Designing a minibinder against a HEPN domain-containing protein from Halomonadaceae

Target sequence: MPDRLLTIAQEQLDATPTDQARLRSAINRAYYAAFLTARAYCEQKQLPAGTGASHEKVIGSLIDRRDLARYGNQLNDMKRLRHKADYDWDRDVSHRDAKKTLKTCRELVAFFQLINPPAE

Starting binder sequence: DEDEDDDDDDDDDDILSKMIKKMKAVKKIVKKDGKDPKKIKKAIAKLKKFFKKNGLDPDLLEIFVEAIT

Backbone model:
């Protein structure tokens, strides 16, 4: 569930100012919450992102739509930060960057939930 | 009292945050006052002004209205 991923991310962020394992975990969890929610929206609306769709496919489907491109670009920015958090171990992730990432990802989750009608 | 009198505080990082707050407020009105079409229409009109002012796509507004009604 995206809400549980965001809760875990917030707990990791709150537990530390500088612990790289916790800060990077927070970014990773937050990004996946936003990605999974966006993918579910694409599936519900029958956009080109099918079951098991890659991050690129989900983001591309959003960017290709004029009404969603801004939010697809924001998700892409969060993907880049997650990639750095996973693979760039030579440079510390700041608490500020992790906090901003969590805020943006939480907002993307809320946004896609607000525009995704419940199943009838 | 002006509902449109927010300064945007120069951060400009929160169009998504502002949009979400306004969408949630409209959703609350629809849920609470679903029998009062005048209140719902007024709330949607205010959200439409926000979308227009900030360059947000009106097709997105229609998706949202469909989702909450």
């Amino acid at each position: 569930m995206p809400d549980r991923l965001l809760t875990i991310a917030q707990e990791q962020l709150d537990a530390t100012p500088t612990d790289q394992a916790r800060l990077r975990s927070a970014i990773n969890r937050a990004y996946y919450a936003a990605f999974l929610t966006a993918r579910a929206y694409c599936e519900q609306k029958q956009l080109p992102a099918g079951t098991g769709a890659s991050h690129e496919k989900v983001i591309g489907s959003l960017i290709d739509r004029r009404d969603l491109a801004r939010y697809g670009n924001q998700l892409n920015d969060m993907k880049r930060l997650r990639h750095k958090a996973d693979y760039d171990w030579d440079r510390d992730v700041s608490h500020r960057d992790a906090k901003k990432t969590l805020k943006t990802c939480r907002e993307l989750v809320a946004f896609f939930q607000l525009i995704n009608p419940p199943a009838e | 009292d002006e509902d449109e009198d927010d300064d945007d505080d120069d951060d400009d990082d929160d169009i998504l945050s502002k949009m979400i707050k306004k969408m949630k407020a409209v959703k609350k009105i629809v849920k609470k006052d679903g029998k009062d079409p005048k209140k719902i229409k007024k709330a949607i009109a205010k959200l439409k002004k926000f979308f227009k002012k900030n360059g947000l796509d009106p097709d997105l507004l229609e998706i949202f209205v469909e989702a909450i009604t």

All structures and binding outcomes here are computed predictions, and none has been measured in an experiment.

The first mutant has leucine in place of the binder's Ile63, which rests against target Ile115. Its predicted affinity is far lower than that of the baseline, the best design so far. No reliable bound structure emerges. Leucine only moves a branch in the side chain, so shape may matter here as well as hydrophobicity.

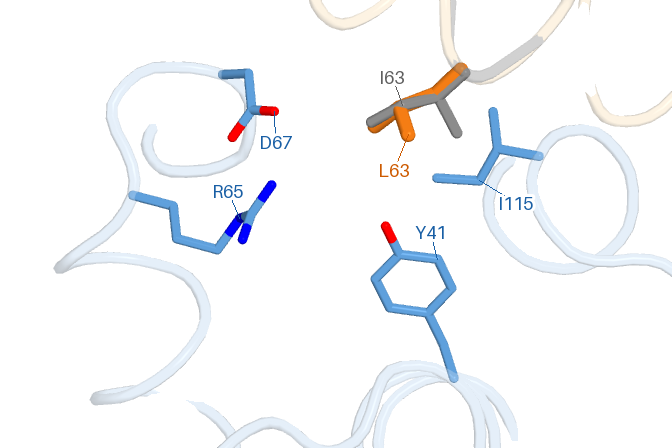
Leucine in place of Ile63 near target Tyr41, Arg65, Asp67 and Ile115, with the old side chain gray, the new one orange and the target's residues blue. In every panel, a dashed line is a polar contact in that particular model; some don't hold up in repeat predictions, and the text doesn't count them.

Next the binder takes leucine in place of Lys27, glutamine in place of Asp59 and arginine in place of Phe64. Lys27 grazes target Leu114, Phe64 packs against it, and Asp59 lies against the like-charged target Asp67. Bearing these replacements, the binder is predicted to bind far less strongly. Its position on the target becomes uncertain. Putting a charge on a hydrophobic contact at 64 is a plausible cause, though it is not tested alone.

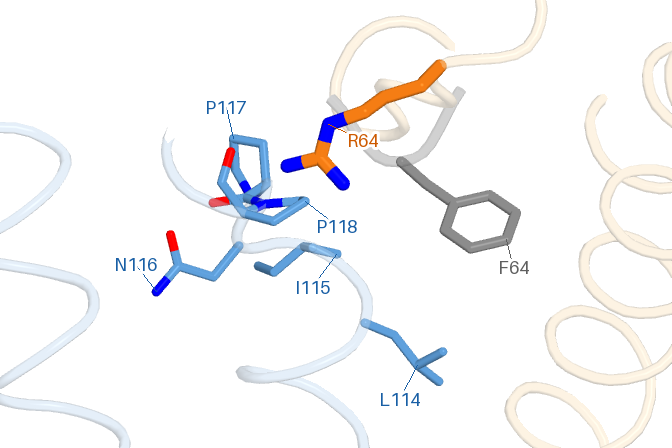
Arginine in place of Phe64, overlaid on the earlier pose near target Leu114, Ile115 and Pro117.

Another mutant has isoleucine in place of both Met23 and Leu60, and arginine in place of Ala67. These binder residues touch the target at Leu114 (Met23), at Tyr71, Phe111 and Ile115 (Leu60), and at Ile115 and Pro117 (Ala67). The prediction is a much looser binder, with no dependable pose. Three nonpolar contacts change together, and any of them could be responsible.

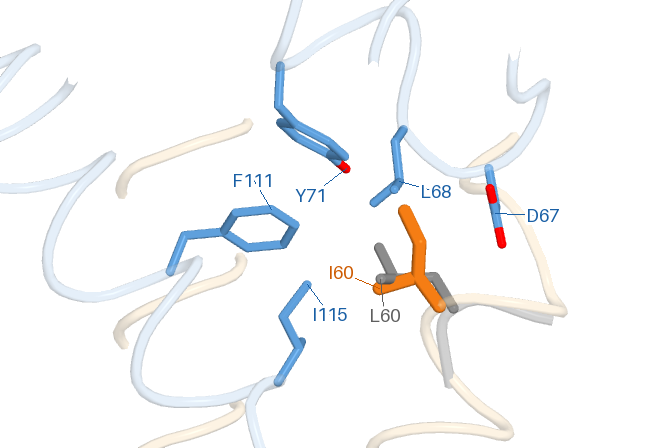
Isoleucine in place of Leu60, overlaid on the earlier pose near target Tyr71, Phe111 and Ile115.

Lysine goes in place of the binder's Leu16, which nestles among target Tyr71, Glu107, Leu108 and Phe111. Built from the same baseline, this mutant is by far the weaker predicted binder. It finds no convincing placement. Although Glu107 offers an opposite charge, the site is mostly nonpolar, and burying lysine there is probably costly.

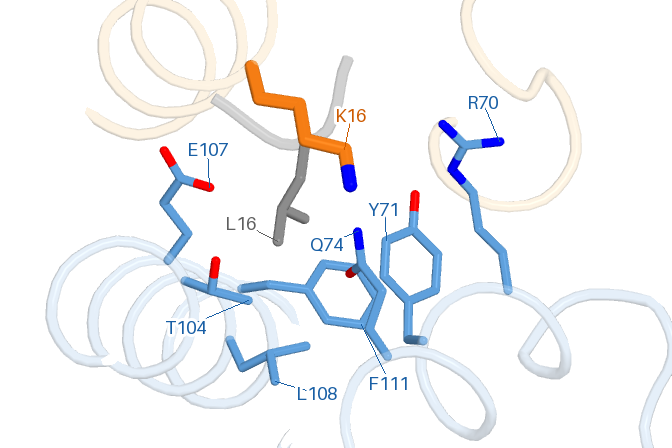
Lysine in place of Leu16 among target Tyr71, Glu107, Leu108 and Phe111.

The binder then takes serine in place of Asp14, isoleucine in place of Leu16 and tyrosine in place of Ile20. Asp14 forms a salt bridge with target Lys103 but sits near target Glu107. Leu16 fills the site just described, and Ile20 meets target Glu107, Ala110 and Phe111. The mutant is expected to bind far less strongly, and its pose is unresolved. The lost charge pair, the altered branching or the added bulk could each contribute.

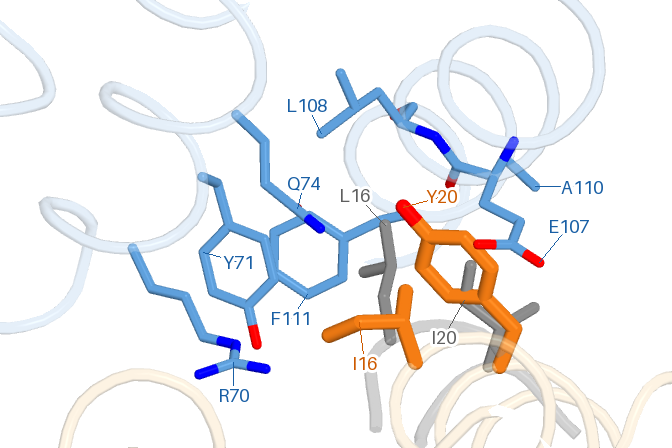
Isoleucine in place of Leu16 and tyrosine in place of Ile20, near target Tyr71, Glu107, Ala110 and Phe111.

Asparagine goes in place of Asp57, a binder loop residue lying against target Asp67. In the prediction, this leaves binding about as tight as before, and the baseline stays. Asn57 keeps that contact and adds a hydrogen bond to the backbone of target Arg66, while the binder's Leu16 loses touch with target Phe111. The gain and loss may cancel.

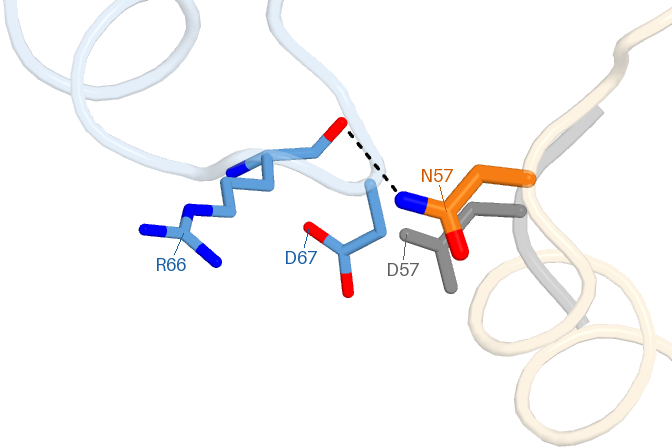
Asparagine in place of Asp57 beside target Arg66 and Asp67.

The next mutant has methionine in place of Lys27, glycine in place of Leu56 and asparagine in place of Asp59. The binder's Lys27 brushes target Leu114, its Leu56 brushes target Arg70 and Tyr71, and its Asp59 faces target Asp67. Predicted affinity falls far below the baseline, and no trustworthy complex forms. Glycine may loosen the binder's loop, but the replacements cannot be separated.

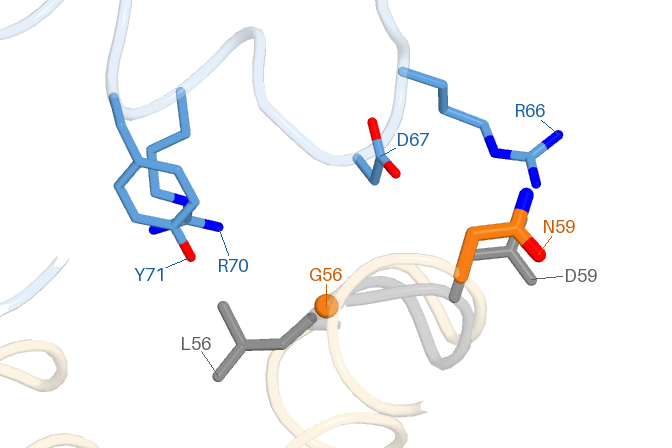
Asparagine in place of Asp59 and glycine in place of Leu56, overlaid on the earlier pose near target Arg66, Asp67, Arg70 and Tyr71.

Asparagine in place of Asp59 is also tried with tryptophan in place of Met19 and valine in place of Ile29. The binder's Met19 lies on target Tyr71 and Phe111, while its Ile29 has no lasting target contact. With these replacements, computed binding is much weaker and the pose is uncertain. The large, rigid tryptophan may not fit where flexible methionine does.

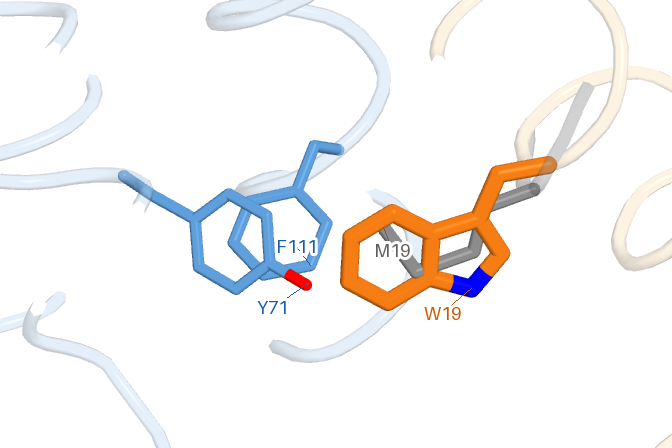
Tryptophan in place of Met19, overlaid on the earlier pose beside target Tyr71 and Phe111.

Tyrosine goes in place of the binder's Phe64, which leans on target Leu114. This mutant is predicted to be far looser than the baseline, with no reliable placement. The only addition is a hydroxyl, which suggests that this position tolerates extra polarity or length poorly.

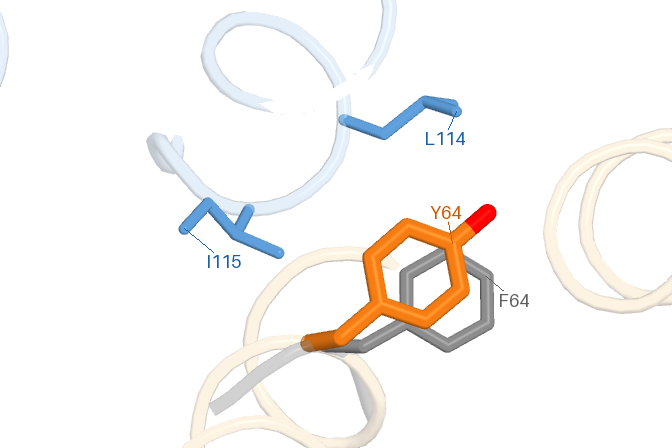
Tyrosine in place of Phe64, overlaid on the earlier pose near target Leu114 and Ile115.

Phenylalanine goes in place of the binder's Ile20, which contacts target Glu107, Ala110 and Phe111. The result is a much weaker predicted binder that does not settle on the target. Together with the earlier tyrosine mutant, this suggests too little room for a ring against the target helix.

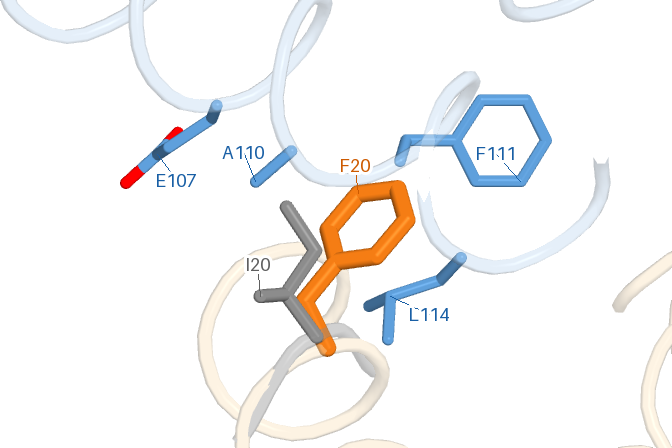
Phenylalanine in place of Ile20, overlaid on the earlier pose near target Glu107, Ala110, Phe111 and Leu114.

Glutamate goes in place of the binder's Asp59, next to target Asp67. The mutant is expected to bind less strongly. Glu59 reaches target Arg66 for a salt bridge but remains close to Asp67, and the binder's Ile63 loses its contact with target Ile115. The new charge pair apparently does not make up for the lost packing while the repulsion persists.

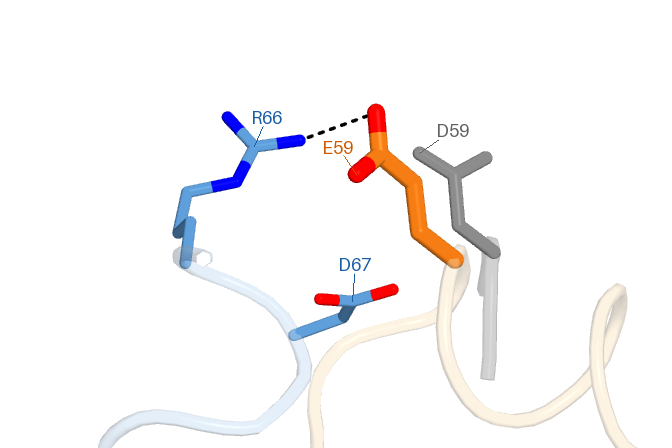
Glutamate in place of Asp59 beside target Arg66 and Asp67.

The binder next takes phenylalanine in place of Ile15, glutamate in place of Leu60 and lysine in place of Ala67. Ile15 rests on target Arg70, Leu60 on target Tyr71, Phe111 and Ile115, and Ala67 on target Ile115 and Pro117. The replacements leave predicted binding far less tight, without a credible pose. Two charges on nonpolar contacts are a likely cause, although no single replacement is isolated.

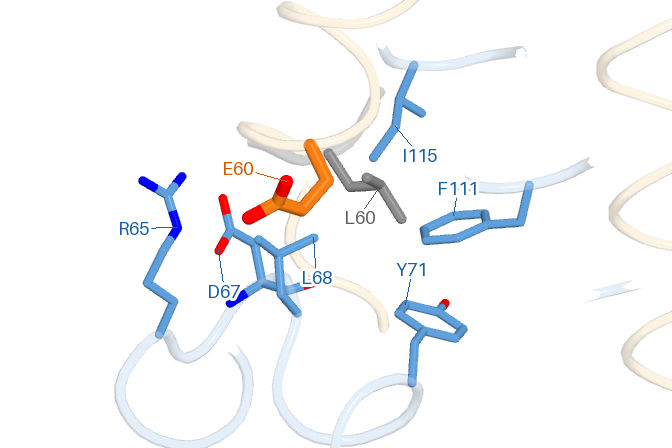
Glutamate in place of Leu60, overlaid on the earlier pose near target Asp67, Tyr71, Phe111 and Ile115.

Glutamate goes in place of the binder's Lys27, which only skims target Leu114. Predicted affinity is lower than the baseline's. Glu27 and the binder's Ile20 now both press on Leu114, and its Met23 gains target Phe111, while its Leu16 loses Phe111. These contacts do not clearly explain the decline, though an acid may suit this nonpolar neighbor poorly.

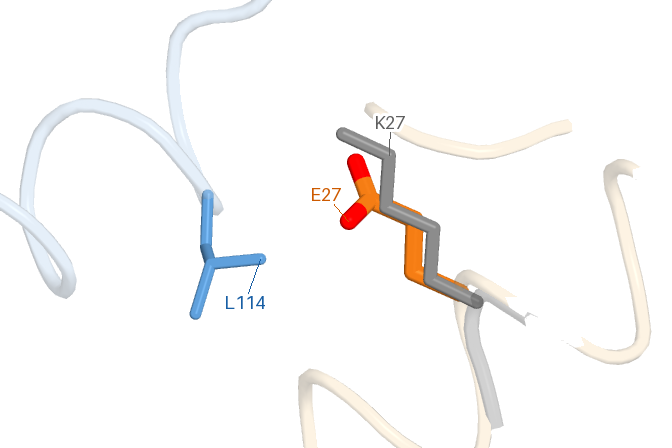
Glutamate in place of Lys27 beside target Leu114.

Arginine goes in place of Asp11, which lies in the binder's acidic opening stretch and has no stable target contact. Bearing this replacement, the binder is predicted to bind more strongly, and it becomes the baseline. Arg11 makes no steady contact either, but the binder's Met23 gains target Phe111. The effect is presumably indirect, perhaps from easing repulsion among the acids at the start of the binder's first helix.

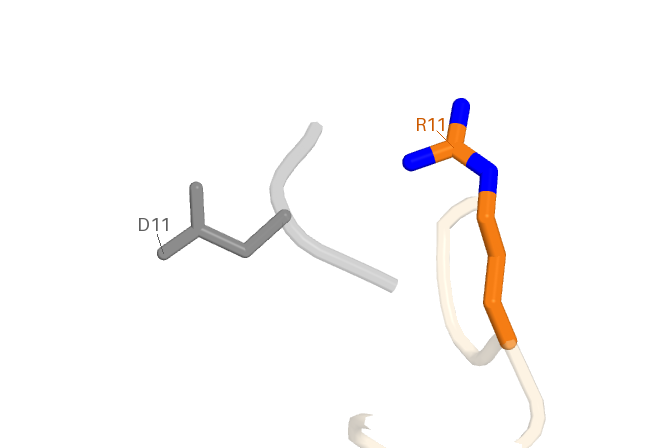
Arginine in place of Asp11, with the old binder overlaid on the new pose and no target residue near enough to draw.

On this baseline, the binder takes valine in place of Ile20, asparagine in place of Lys27 and asparagine in place of Asp59. Ile20 touches target Glu107, Ala110 and Phe111, Lys27 grazes target Leu114, and Asp59 abuts target Asp67. The mutant is predicted to be tighter, and all three replacements are carried forward. Val20 keeps only Phe111, Asn27 settles against Leu114, and Asn59 hydrogen bonds to Asp67. Trading repulsion for a hydrogen bond plausibly helps, but Asn59 also appears in two much weaker predicted binders, and no replacement can be credited alone.

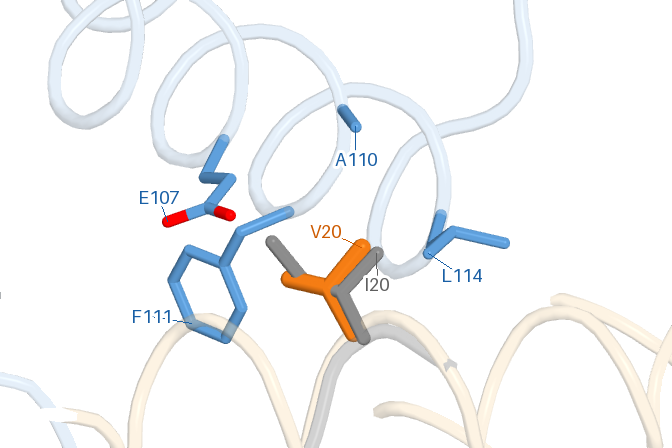
Valine in place of Ile20 near target Glu107, Ala110, Phe111 and Leu114.

Tryptophan in place of Met19 is now tried alone, where the binder meets target Tyr71 and Phe111. Built from the new baseline, it is much the weaker predicted binder. Trp19 keeps Phe111 but trades Tyr71 for target Leu114 and Ile115. The binder's Met23 loses Phe111 and its Phe64 loses a contact with Ile115, although its Asp13 gains a hydrogen bond to target Gln74. The ring seems to crowd out its neighbors.

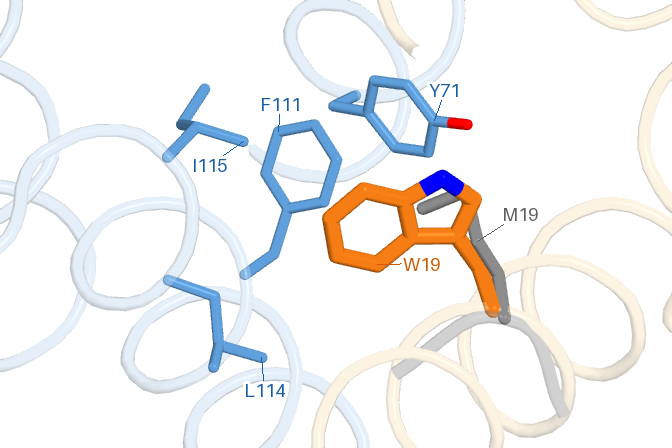
Tryptophan in place of Met19 among target Tyr71, Phe111, Leu114 and Ile115.

Another mutant has leucine in place of both Glu2 and Ile63, and glycine in place of Ala67. The binder's Glu2 has no regular target contact, its Ile63 touches target Ile115, and its Ala67 touches Ile115 and target Pro117. The mutant is expected to bind less strongly. Leu2 stays unengaged, Leu63 only brushes target Tyr41, Arg65, Asp67 and Ile115, and Gly67 just reaches Pro117. The binder's Asn27 and Phe64 also lose target Leu114 and Ile115, respectively, so looser packing is the likely reason.

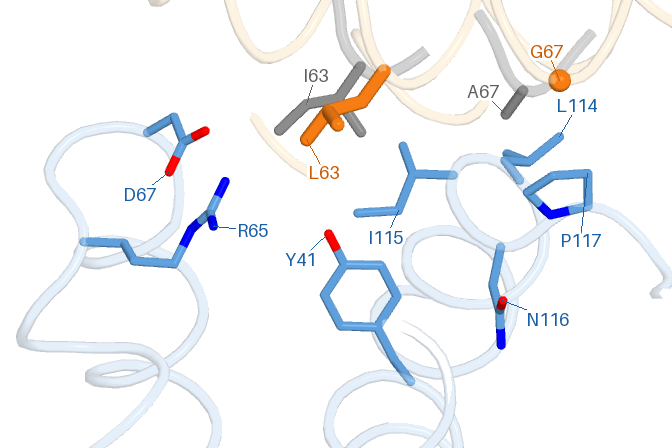
Leucine in place of Ile63 and glycine in place of Ala67, near target Tyr41, Arg65, Asp67, Ile115 and Pro117.

Glutamate goes in place of the binder's Asp10, which has no consistent target contact. This leaves predicted binding about as tight, and the baseline is kept. Glu10 is likewise unengaged and carries the same charge, which probably explains the indifference.

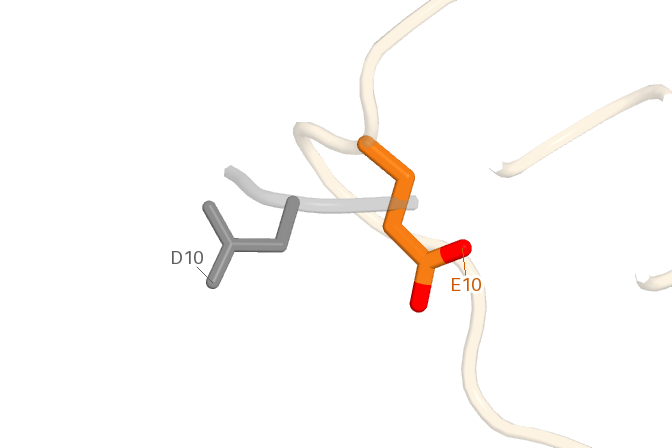
Glutamate in place of Asp10, with no target residue near enough to draw.

Glycine in place of the binder's Ala67 is then tried alone, removing the methyl group that meets target Ile115 and Pro117. Predicted affinity is lower than the baseline's. Gly67 merely grazes Pro117, the binder's Ile63 and Phe64 lose Ile115, and its Asn27 loses target Leu114, though its Asp12 gains target Gln74. Alanine probably both fills a small space and steadies the end of the binder's third helix.

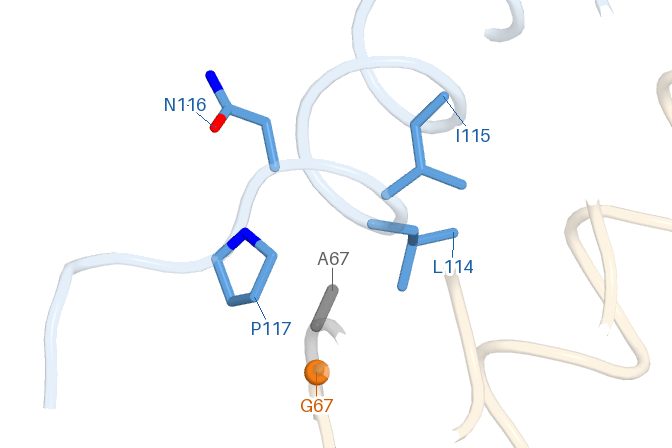
Glycine in place of Ala67 near target Leu114, Ile115, Asn116 and Pro117.

The best design overall carries Arg11, Val20, Asn27 and Asn59. It is predicted to bind far better than the starting binder, and its interface is modelled with confidence.

Final binder sequence: DEDEDDDDDDRDDDILSKMVKKMKAVNKIVKKDGKDPKKIKKAIAKLKKFFKKNGLDPNLLEIFVEAIT

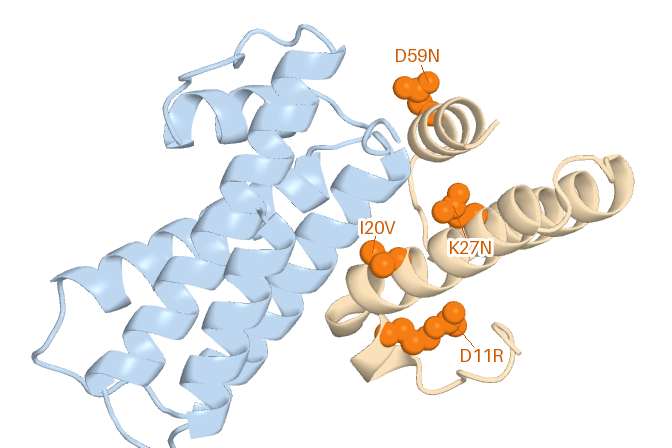
The final complex, with the target pale blue, the binder pale orange and the side chains that differ from the start as orange spheres.

The predictions favor a close nonpolar fit over target Tyr71, Leu108, Phe111, Leu114 and Ile115. The binder's first helix covers this patch with Leu16, flexible Met19 and Met23, and a compact aliphatic residue at 20. Its third helix contributes Leu60, branched Ile63, Phe64 and small Ala67. At the rim, the best design keeps Ile15 on target Arg70 and a hydrogen bond from Ser17 to target Glu107. It also sets neutral asparagines at 27 and 59 against target Leu114 and Asp67, though their support comes only in combination with Val20. Away from the interface, arginine is favored over aspartate at binder position 11.

The predictions argue against a charge at binder position 16, rings at 19 or 20, leucine at 63, tyrosine at 64, glycine at 67 and glutamate at 27 or 59. Charges at 60, 64 and 67 also look unfavorable, but are tested only alongside other replacements. New polar contacts do not appear to repay the loss of hydrophobic packing on this target.